Biochemist: The target is photosynthetic protein synthase II from Flavobacteriaceae, possibly a single domain of it: MKIVLLFCFYFLVSCNSNDKNLPVLSYKIDGSGNKSYYTINYKEFTNQLDEDFKVSDKVFIANFFFTRCPSICPPMRLQLIDIAETFKNENDFIIISHTIDPENDTALILKDYQEATGIKSSKWQFLRSTVDNTKLQAELYMTNFKPNQDGTDFYHSSYVTLVDREQQIRGFYNILAATDVERLKKDINILLN

The starting design is a 63-residue minibinder: SEERRRRIRKRIGAVKLAIEGYTGFIKFLKKAGKEKYAAAIAYLERALEEAKRYLARLRRMLQ

Here is the predicted structure of the unmutated complex.
Amino acid sequence: MKIVLLFCFYFLVSCNSNDKNLPVLSYKIDGSGNKSYYTINYKEFTNQLDEDFKVSDKVFIANFFFTRCPSICPPMRLQLIDIAETFKNENDFIIISHTIDPENDTALILKDYQEATGIKSSKWQFLRSTVDNTKLQAELYMTNFKPNQDGTDFYHSSYVTLVDREQQIRGFYNILAATDVERLKKDINILLN
Amino acid sequence: SEERRRRIRKRIGAVKLAIEGYTGFIKFLKKAGKEKYAAAIAYLERALEEAKRYLARLRRMLQ
């Protein structure tokens, strides 16, 4: 009994980060040391249905990927499918994935990619823009992104970014780590309620 | 029990992977611009410290 209680106590303590009100993280520090807050807005992105993309009043997670990614993207996709299914009945929650390889990843290729997930397009939006516009968007997400010189391999990270209904960043999560997936799901629930 | 210990060892593996990710991402952001990415760096440093404390607790449960 004492060992079980100590074990449960340790789990409860380690999950206490959400009690910090999920601070707003979408800010820059200016030259005077003051915070300058911004929001995640979309301009000149199209989805896998070749429609102009807009988002309002949604909680969402965002990542960057490309369809020819042989290593990190397949296991990330499996985790993103799991998250989408966990929140399948939450119409106010969506996933937004940005290709960093728009030359190869056309709307038709992105649509095939989305269909292979088995997740509805309304739940998971796959976005395309120019390389330069995608890079600007990635900078807002503070993501681990750099274009490479031949355009066939892009460096990217296993992180997703959590964004609230006011389009403010509330967290960063390594979804290849099971404990971070658990933390993300908990934080999504907090923002939805 | 051996089943409980197996679950704890699996949990340790997951936490170590998270720690590696936080460490690498913090290093990248600091190189890219400490002031520009100050919010993300502070967030990840807190997550890293919490993960390290959790890892230490899990290891004690196996001793």

How does it sit on the target?

Structural biologist: All the structures and binding effects here are computed predictions, and none is measured. The binder uses two helices. On the first, Arg11 forms a salt bridge with target Glu182, Tyr22 hydrogen-bonds to target Asp180 and Arg183, and Phe25 rests against target Thr143 and Tyr159. On the second, Tyr37 and Ala40 meet target Met142, while Tyr43 lies against target Leu25, Gly171 and Phe172.

Biochemist: The first trial is K36R, on the second helix. What happens?

Structural biologist: Predicted binding is essentially unchanged. Binder Lys36 forms a salt bridge with target Glu139, and arginine keeps it while sitting near the like charge of target Lys28. Either positive side chain appears to serve, and the starting design remains the current lead.

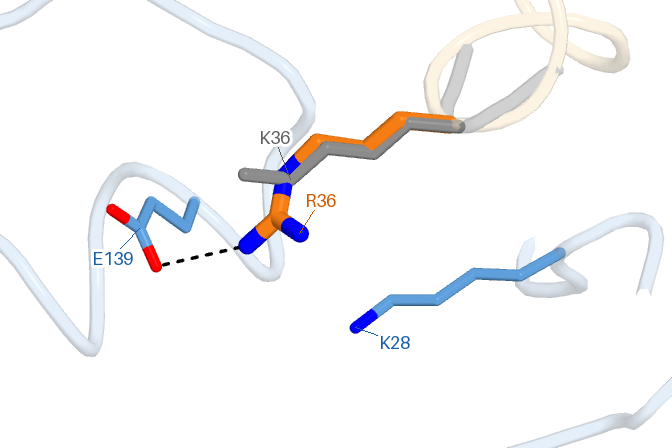
K36R is shown with target Lys28 and Glu139, with the old side chain gray, the new one orange and target residues blue. In every panel, a dashed line is a polar contact in that particular model; a bond that most other predictions lack is treated as absent in the text.

Biochemist: What about Y22K, on the first helix?

Structural biologist: That is a large predicted loss. Lysine forms a salt bridge with target Asp180, but gives up the tyrosine's packing against target Tyr159 and Asp180 and its hydrogen bond to Arg183. The binder's backbone hydrogen bonds to target Tyr159 also disappear. A charge pair seems a poor substitute for a ring that both packs and hydrogen-bonds.

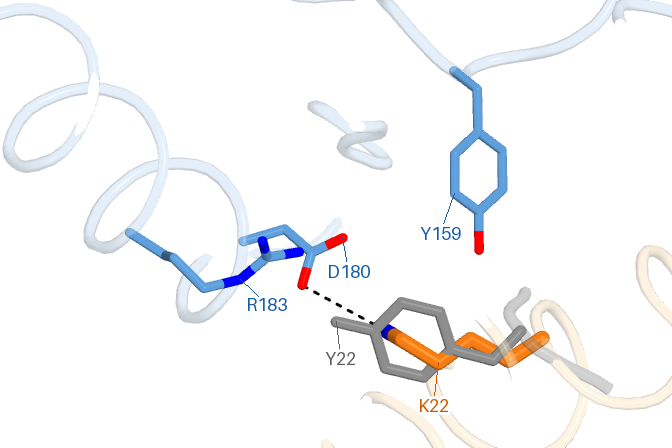
Y22K is shown with target Tyr159, Asp180 and Arg183.

Biochemist: And Y43H, on the second helix?

Structural biologist: The predicted loss is large. Besides packing, binder Tyr43 hydrogen-bonds to target Arg183 and the backbone of target Phe172. The shorter histidine may be unable to reach those partners, but this variant cannot be placed reliably on the target, so its contacts are unknown.

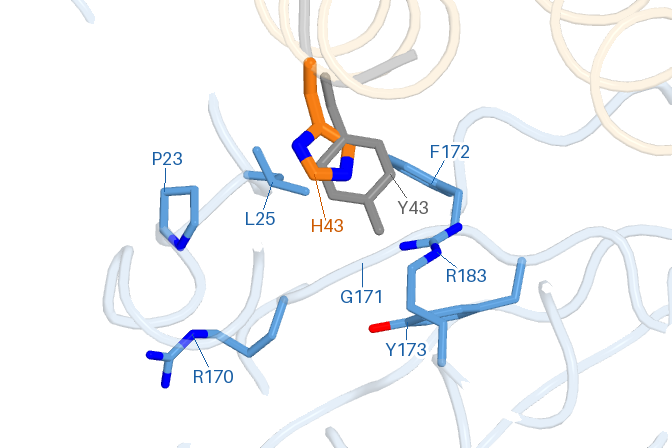
Y43H is overlaid on the earlier design's pose, near target Leu25, Gly171, Phe172 and Arg183.

Biochemist: How does G21F, on the first helix, fare?

Structural biologist: It brings a large predicted gain. Binder Gly21 offers only a backbone hydrogen bond to target Tyr159, whereas phenylalanine lies against target Tyr159, Phe172, Tyr173 and Asn174. The ring probably fills space along an aromatic patch that glycine leaves empty.

Other contacts shift too. Binder Ala14, Val15 and Tyr43 now touch target Ala178, Thr179 and Pro23, respectively, while binder Tyr22 loses target Tyr159 and binder Ala39 loses target Leu25. The G21F design becomes the current lead.

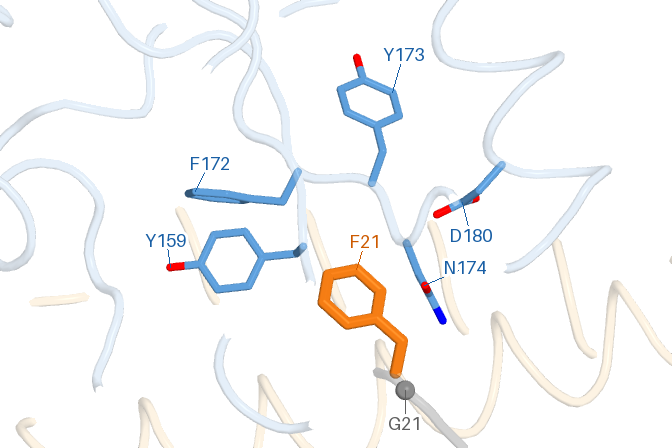
G21F is shown with target Tyr159, Phe172, Tyr173 and Asn174.

Biochemist: With Phe21 in the binder, what does A39M do?

Structural biologist: Predicted binding stays about level. Binder Ala39, on the second helix, already touches target Tyr27. The methionine variant adds packing against target Leu25 and a backbone hydrogen bond to Tyr27. The contacts don't explain why this brings no benefit, and the change is not kept.

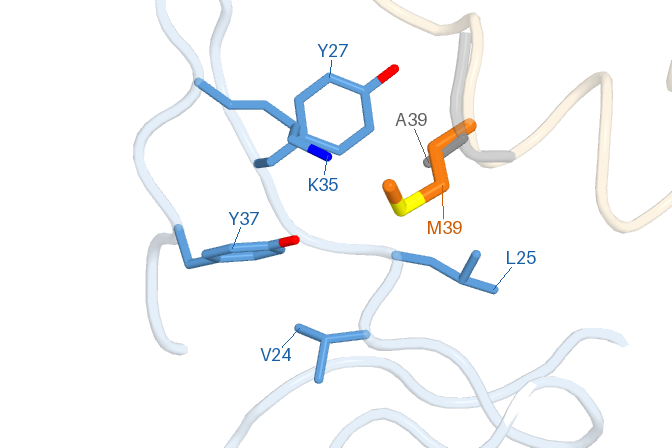
A39M is shown with target Val24, Leu25 and Tyr27.

Biochemist: What comes of R11Q, on the first helix?

Structural biologist: A large predicted loss. Binder Arg11 pairs with target Glu182, while the shorter, neutral glutamine finds no lasting partner. Packing also lapses between binder Val15 and target Thr179, and between binder Tyr22 and target Asp180. The salt bridge may help hold this stretch of helix in place.

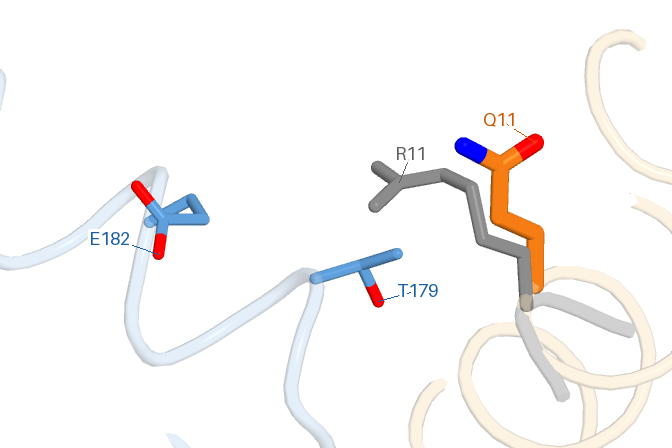
R11Q is shown with target Thr179 and Glu182.

Biochemist: How about Y43G?

Structural biologist: This change gives a large predicted loss. Glycine removes the side chain that lies against target Pro23, Leu25, Gly171 and Phe172, along with its hydrogen-bonding hydroxyl, and it may also loosen the helix. That reading is tentative, since no dependable bound arrangement emerges.

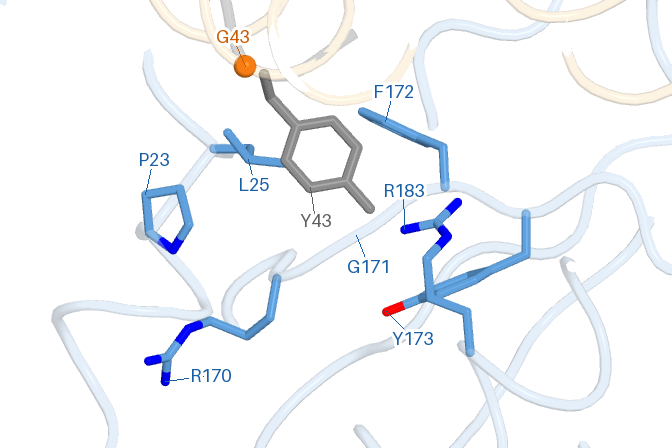
Y43G is overlaid on the earlier design's pose, near target Pro23, Leu25, Phe172 and Arg183.

Biochemist: And Y43E at the same position?

Structural biologist: Again the predicted loss is large. Glutamate could in principle pair with target Arg183, but it keeps only the contact with target Leu25, losing the tyrosine's hydrogen bonds and other packing. Taken with histidine and glycine, this suggests that the site suits a large ring tipped with a hydroxyl.

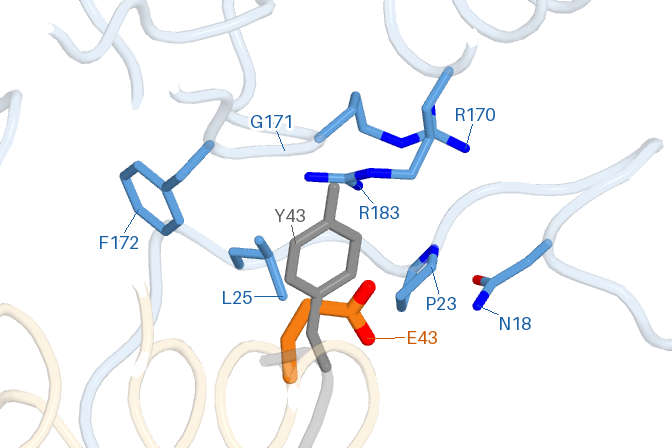
Y43E is shown with target Pro23, Leu25, Phe172 and Arg183.

Biochemist: What does A18R do on the first helix?

Structural biologist: It causes a large predicted loss. Binder Ala18 only grazes target Ala177, Thr179 and Asp180. Arginine presses against them, hydrogen-bonding to Thr179 and forming a salt bridge with Asp180. However, it also comes near the positive target Arg183, and binder Tyr22 stops packing against Asp180. Repulsion and crowding plausibly outweigh the added contacts.

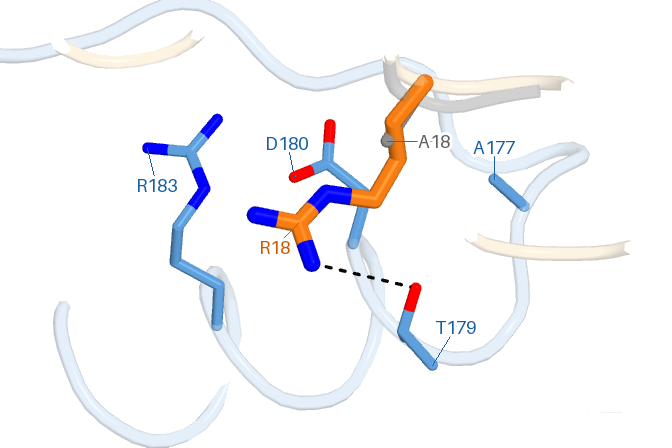
A18R is shown with target Ala177, Thr179, Asp180 and Arg183.

Biochemist: Where does R11K come out?

Structural biologist: At a predicted loss, though a smaller one than with glutamine. Lysine keeps the charge but loses the salt bridge to target Glu182 and merely brushes target Thr179. A new contact between binder Ala40 and target Phe172 does not make up for it. Arginine's longer reach and broad charged tip probably matter here.

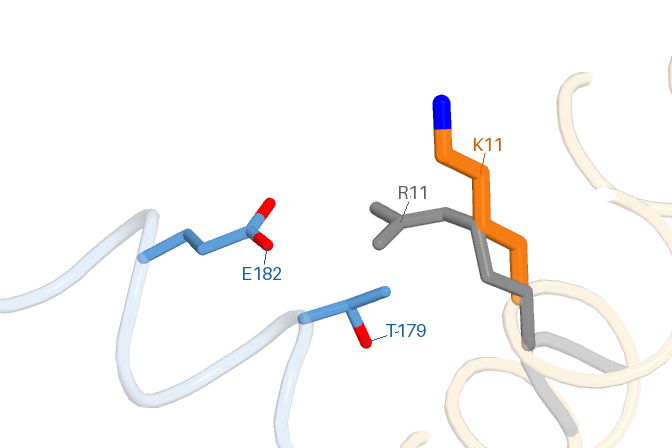
R11K is shown with target Thr179 and Glu182.

Biochemist: What is the effect of F21L?

Structural biologist: It is a predicted loss against the current lead. Binder Leu21 touches target Asn174 and makes a backbone hydrogen bond to target Tyr159, but lacks phenylalanine's packing against the aromatic residues. Binder Ala14, Val15 and Leu17 lose their packing too, although the second helix gains some. Being hydrophobic seems insufficient without the broad, flat ring.

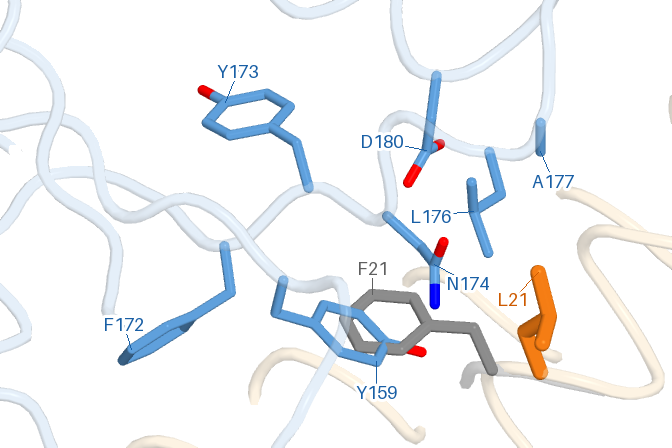
F21L is shown with target Tyr159, Phe172, Tyr173 and Asn174.

Biochemist: And F21Q?

Structural biologist: Here the predicted loss is large. Glutamine hydrogen-bonds to target Asn174 and touches target Tyr155, leaving the patch of Tyr159, Phe172 and Tyr173. The same first-helix contacts disappear as with leucine. A flexible polar side chain appears to suit this surface even less, so binder Phe21 stays.

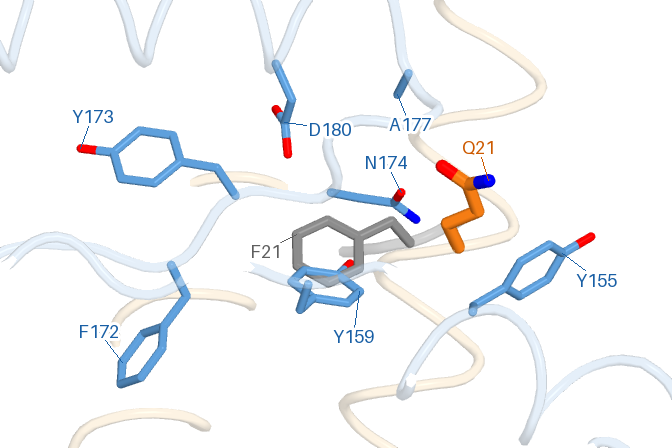
F21Q is shown with target Tyr155, Tyr159, Phe172, Tyr173 and Asn174.

Biochemist: How does Y22R compare with the current lead?

Structural biologist: It shows a large predicted loss. Binder Tyr22 hydrogen-bonds to both target Asp180 and Arg183, whereas arginine pairs with Asp180 and sets a like charge beside Arg183. A backbone hydrogen bond to target Tyr159 returns, but binder Phe21 loses contact with target Phe172 and Tyr173. Given the lysine result, a neutral hydroxyl on a ring seems better matched to these opposite charges.

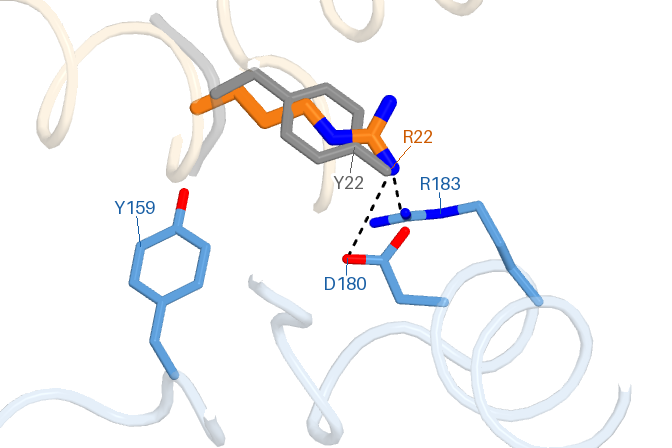
Y22R is shown with target Tyr159, Asp180 and Arg183.

Biochemist: What about A47L, on the second helix?

Structural biologist: That yields a predicted gain. Binder Ala47 has no persistent contact, while leucine reaches target Arg183, probably lying along the nonpolar part of its side chain. Elsewhere, binder Leu17 gains a backbone hydrogen bond to target Asn174, while binder Val15 and Leu44 lose contact with target Thr179 and Phe172, respectively. A47L joins G21F in the current lead.

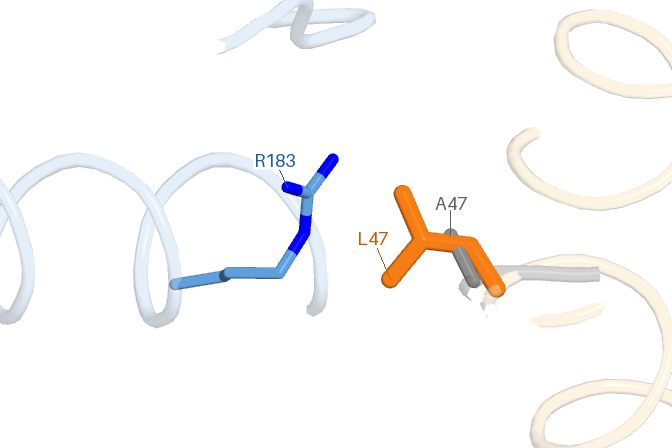
A47L is shown with target Arg183.

Biochemist: What follows from A14Y, on the first helix?

Structural biologist: There is no appreciable change in predicted binding. Binder Ala14 touches target Ala178, and tyrosine extends to target Ala177 as well, but binder Leu17 loses its own contact with Ala177. It looks like an even trade, and alanine stays.

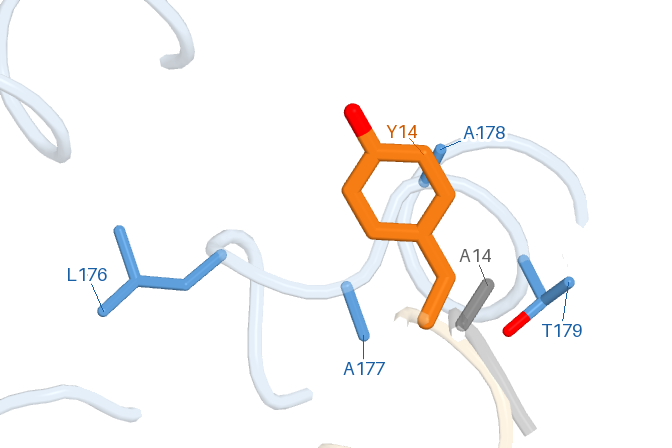
A14Y is shown with target Leu176, Ala177, Ala178 and Thr179.

Biochemist: And L29A, further along that helix?

Structural biologist: The result is a predicted loss. Binder Leu29 rests against target Met142, and alanine keeps no stable contact. Binder Ala40 also loses Met142, and binder Tyr43 loses target Pro23, although new contacts appear with target Ile29 and Leu176. Leucine's bulk likely supports a hydrophobic cluster around the methionine.

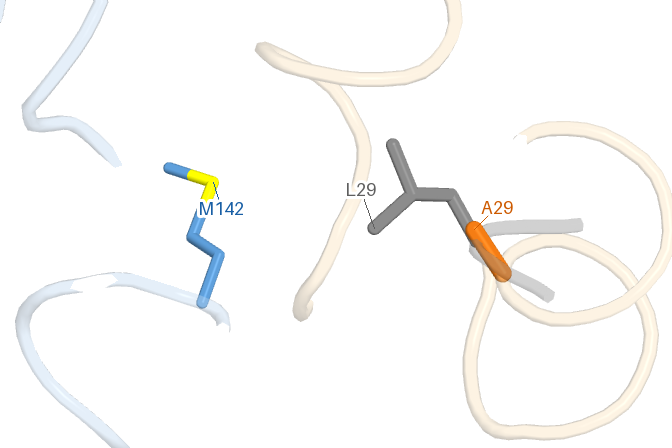
L29A is shown with target Met142.

Biochemist: Which design comes out best overall?

Structural biologist: The one carrying G21F and A47L, with a large predicted gain over the start and a confidently modelled interface. Its sequence is: SEERRRRIRKRIGAVKLAIEFYTGFIKFLKKAGKEKYAAAIAYLERLLEEAKRYLARLRRMLQ

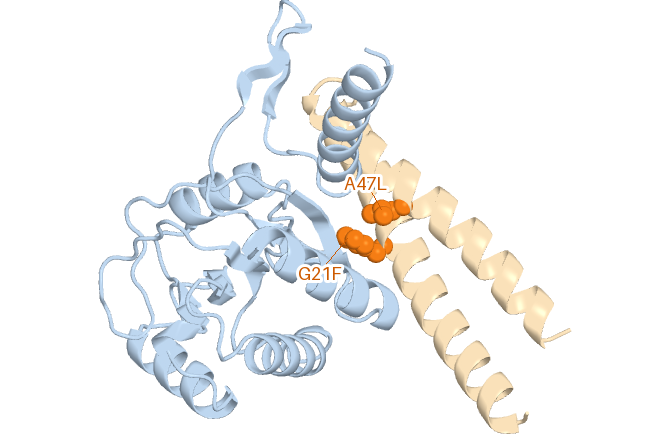
The whole final complex is shown with the target pale blue, the binder pale orange and the side chains changed by G21F and A47L as orange spheres.

Biochemist: So what does this target want from a binder?

Structural biologist: The predictions favor an aromatic core on the binder. Phe21 covers the target patch around Tyr159 and Phe172, Tyr22 hydrogen-bonds to target Asp180 and Arg183, and Tyr43 combines packing with hydrogen bonds to target Arg183 and the Phe172 backbone. Around that core, they favor arginine at binder position 11 to reach target Glu182, and leucines at 29 and 47 against target Met142 and Arg183, respectively.

They disfavor shrinking those side chains, swapping the rings for polar or charged groups, and placing positive charge at binder positions 18 or 22, where target Asp180 has Arg183 close by. The larger side chains tried at binder positions 14, 36 and 39 make little predicted difference. Added bulk seems to pay where it fills unused space and preserves the main polar contacts.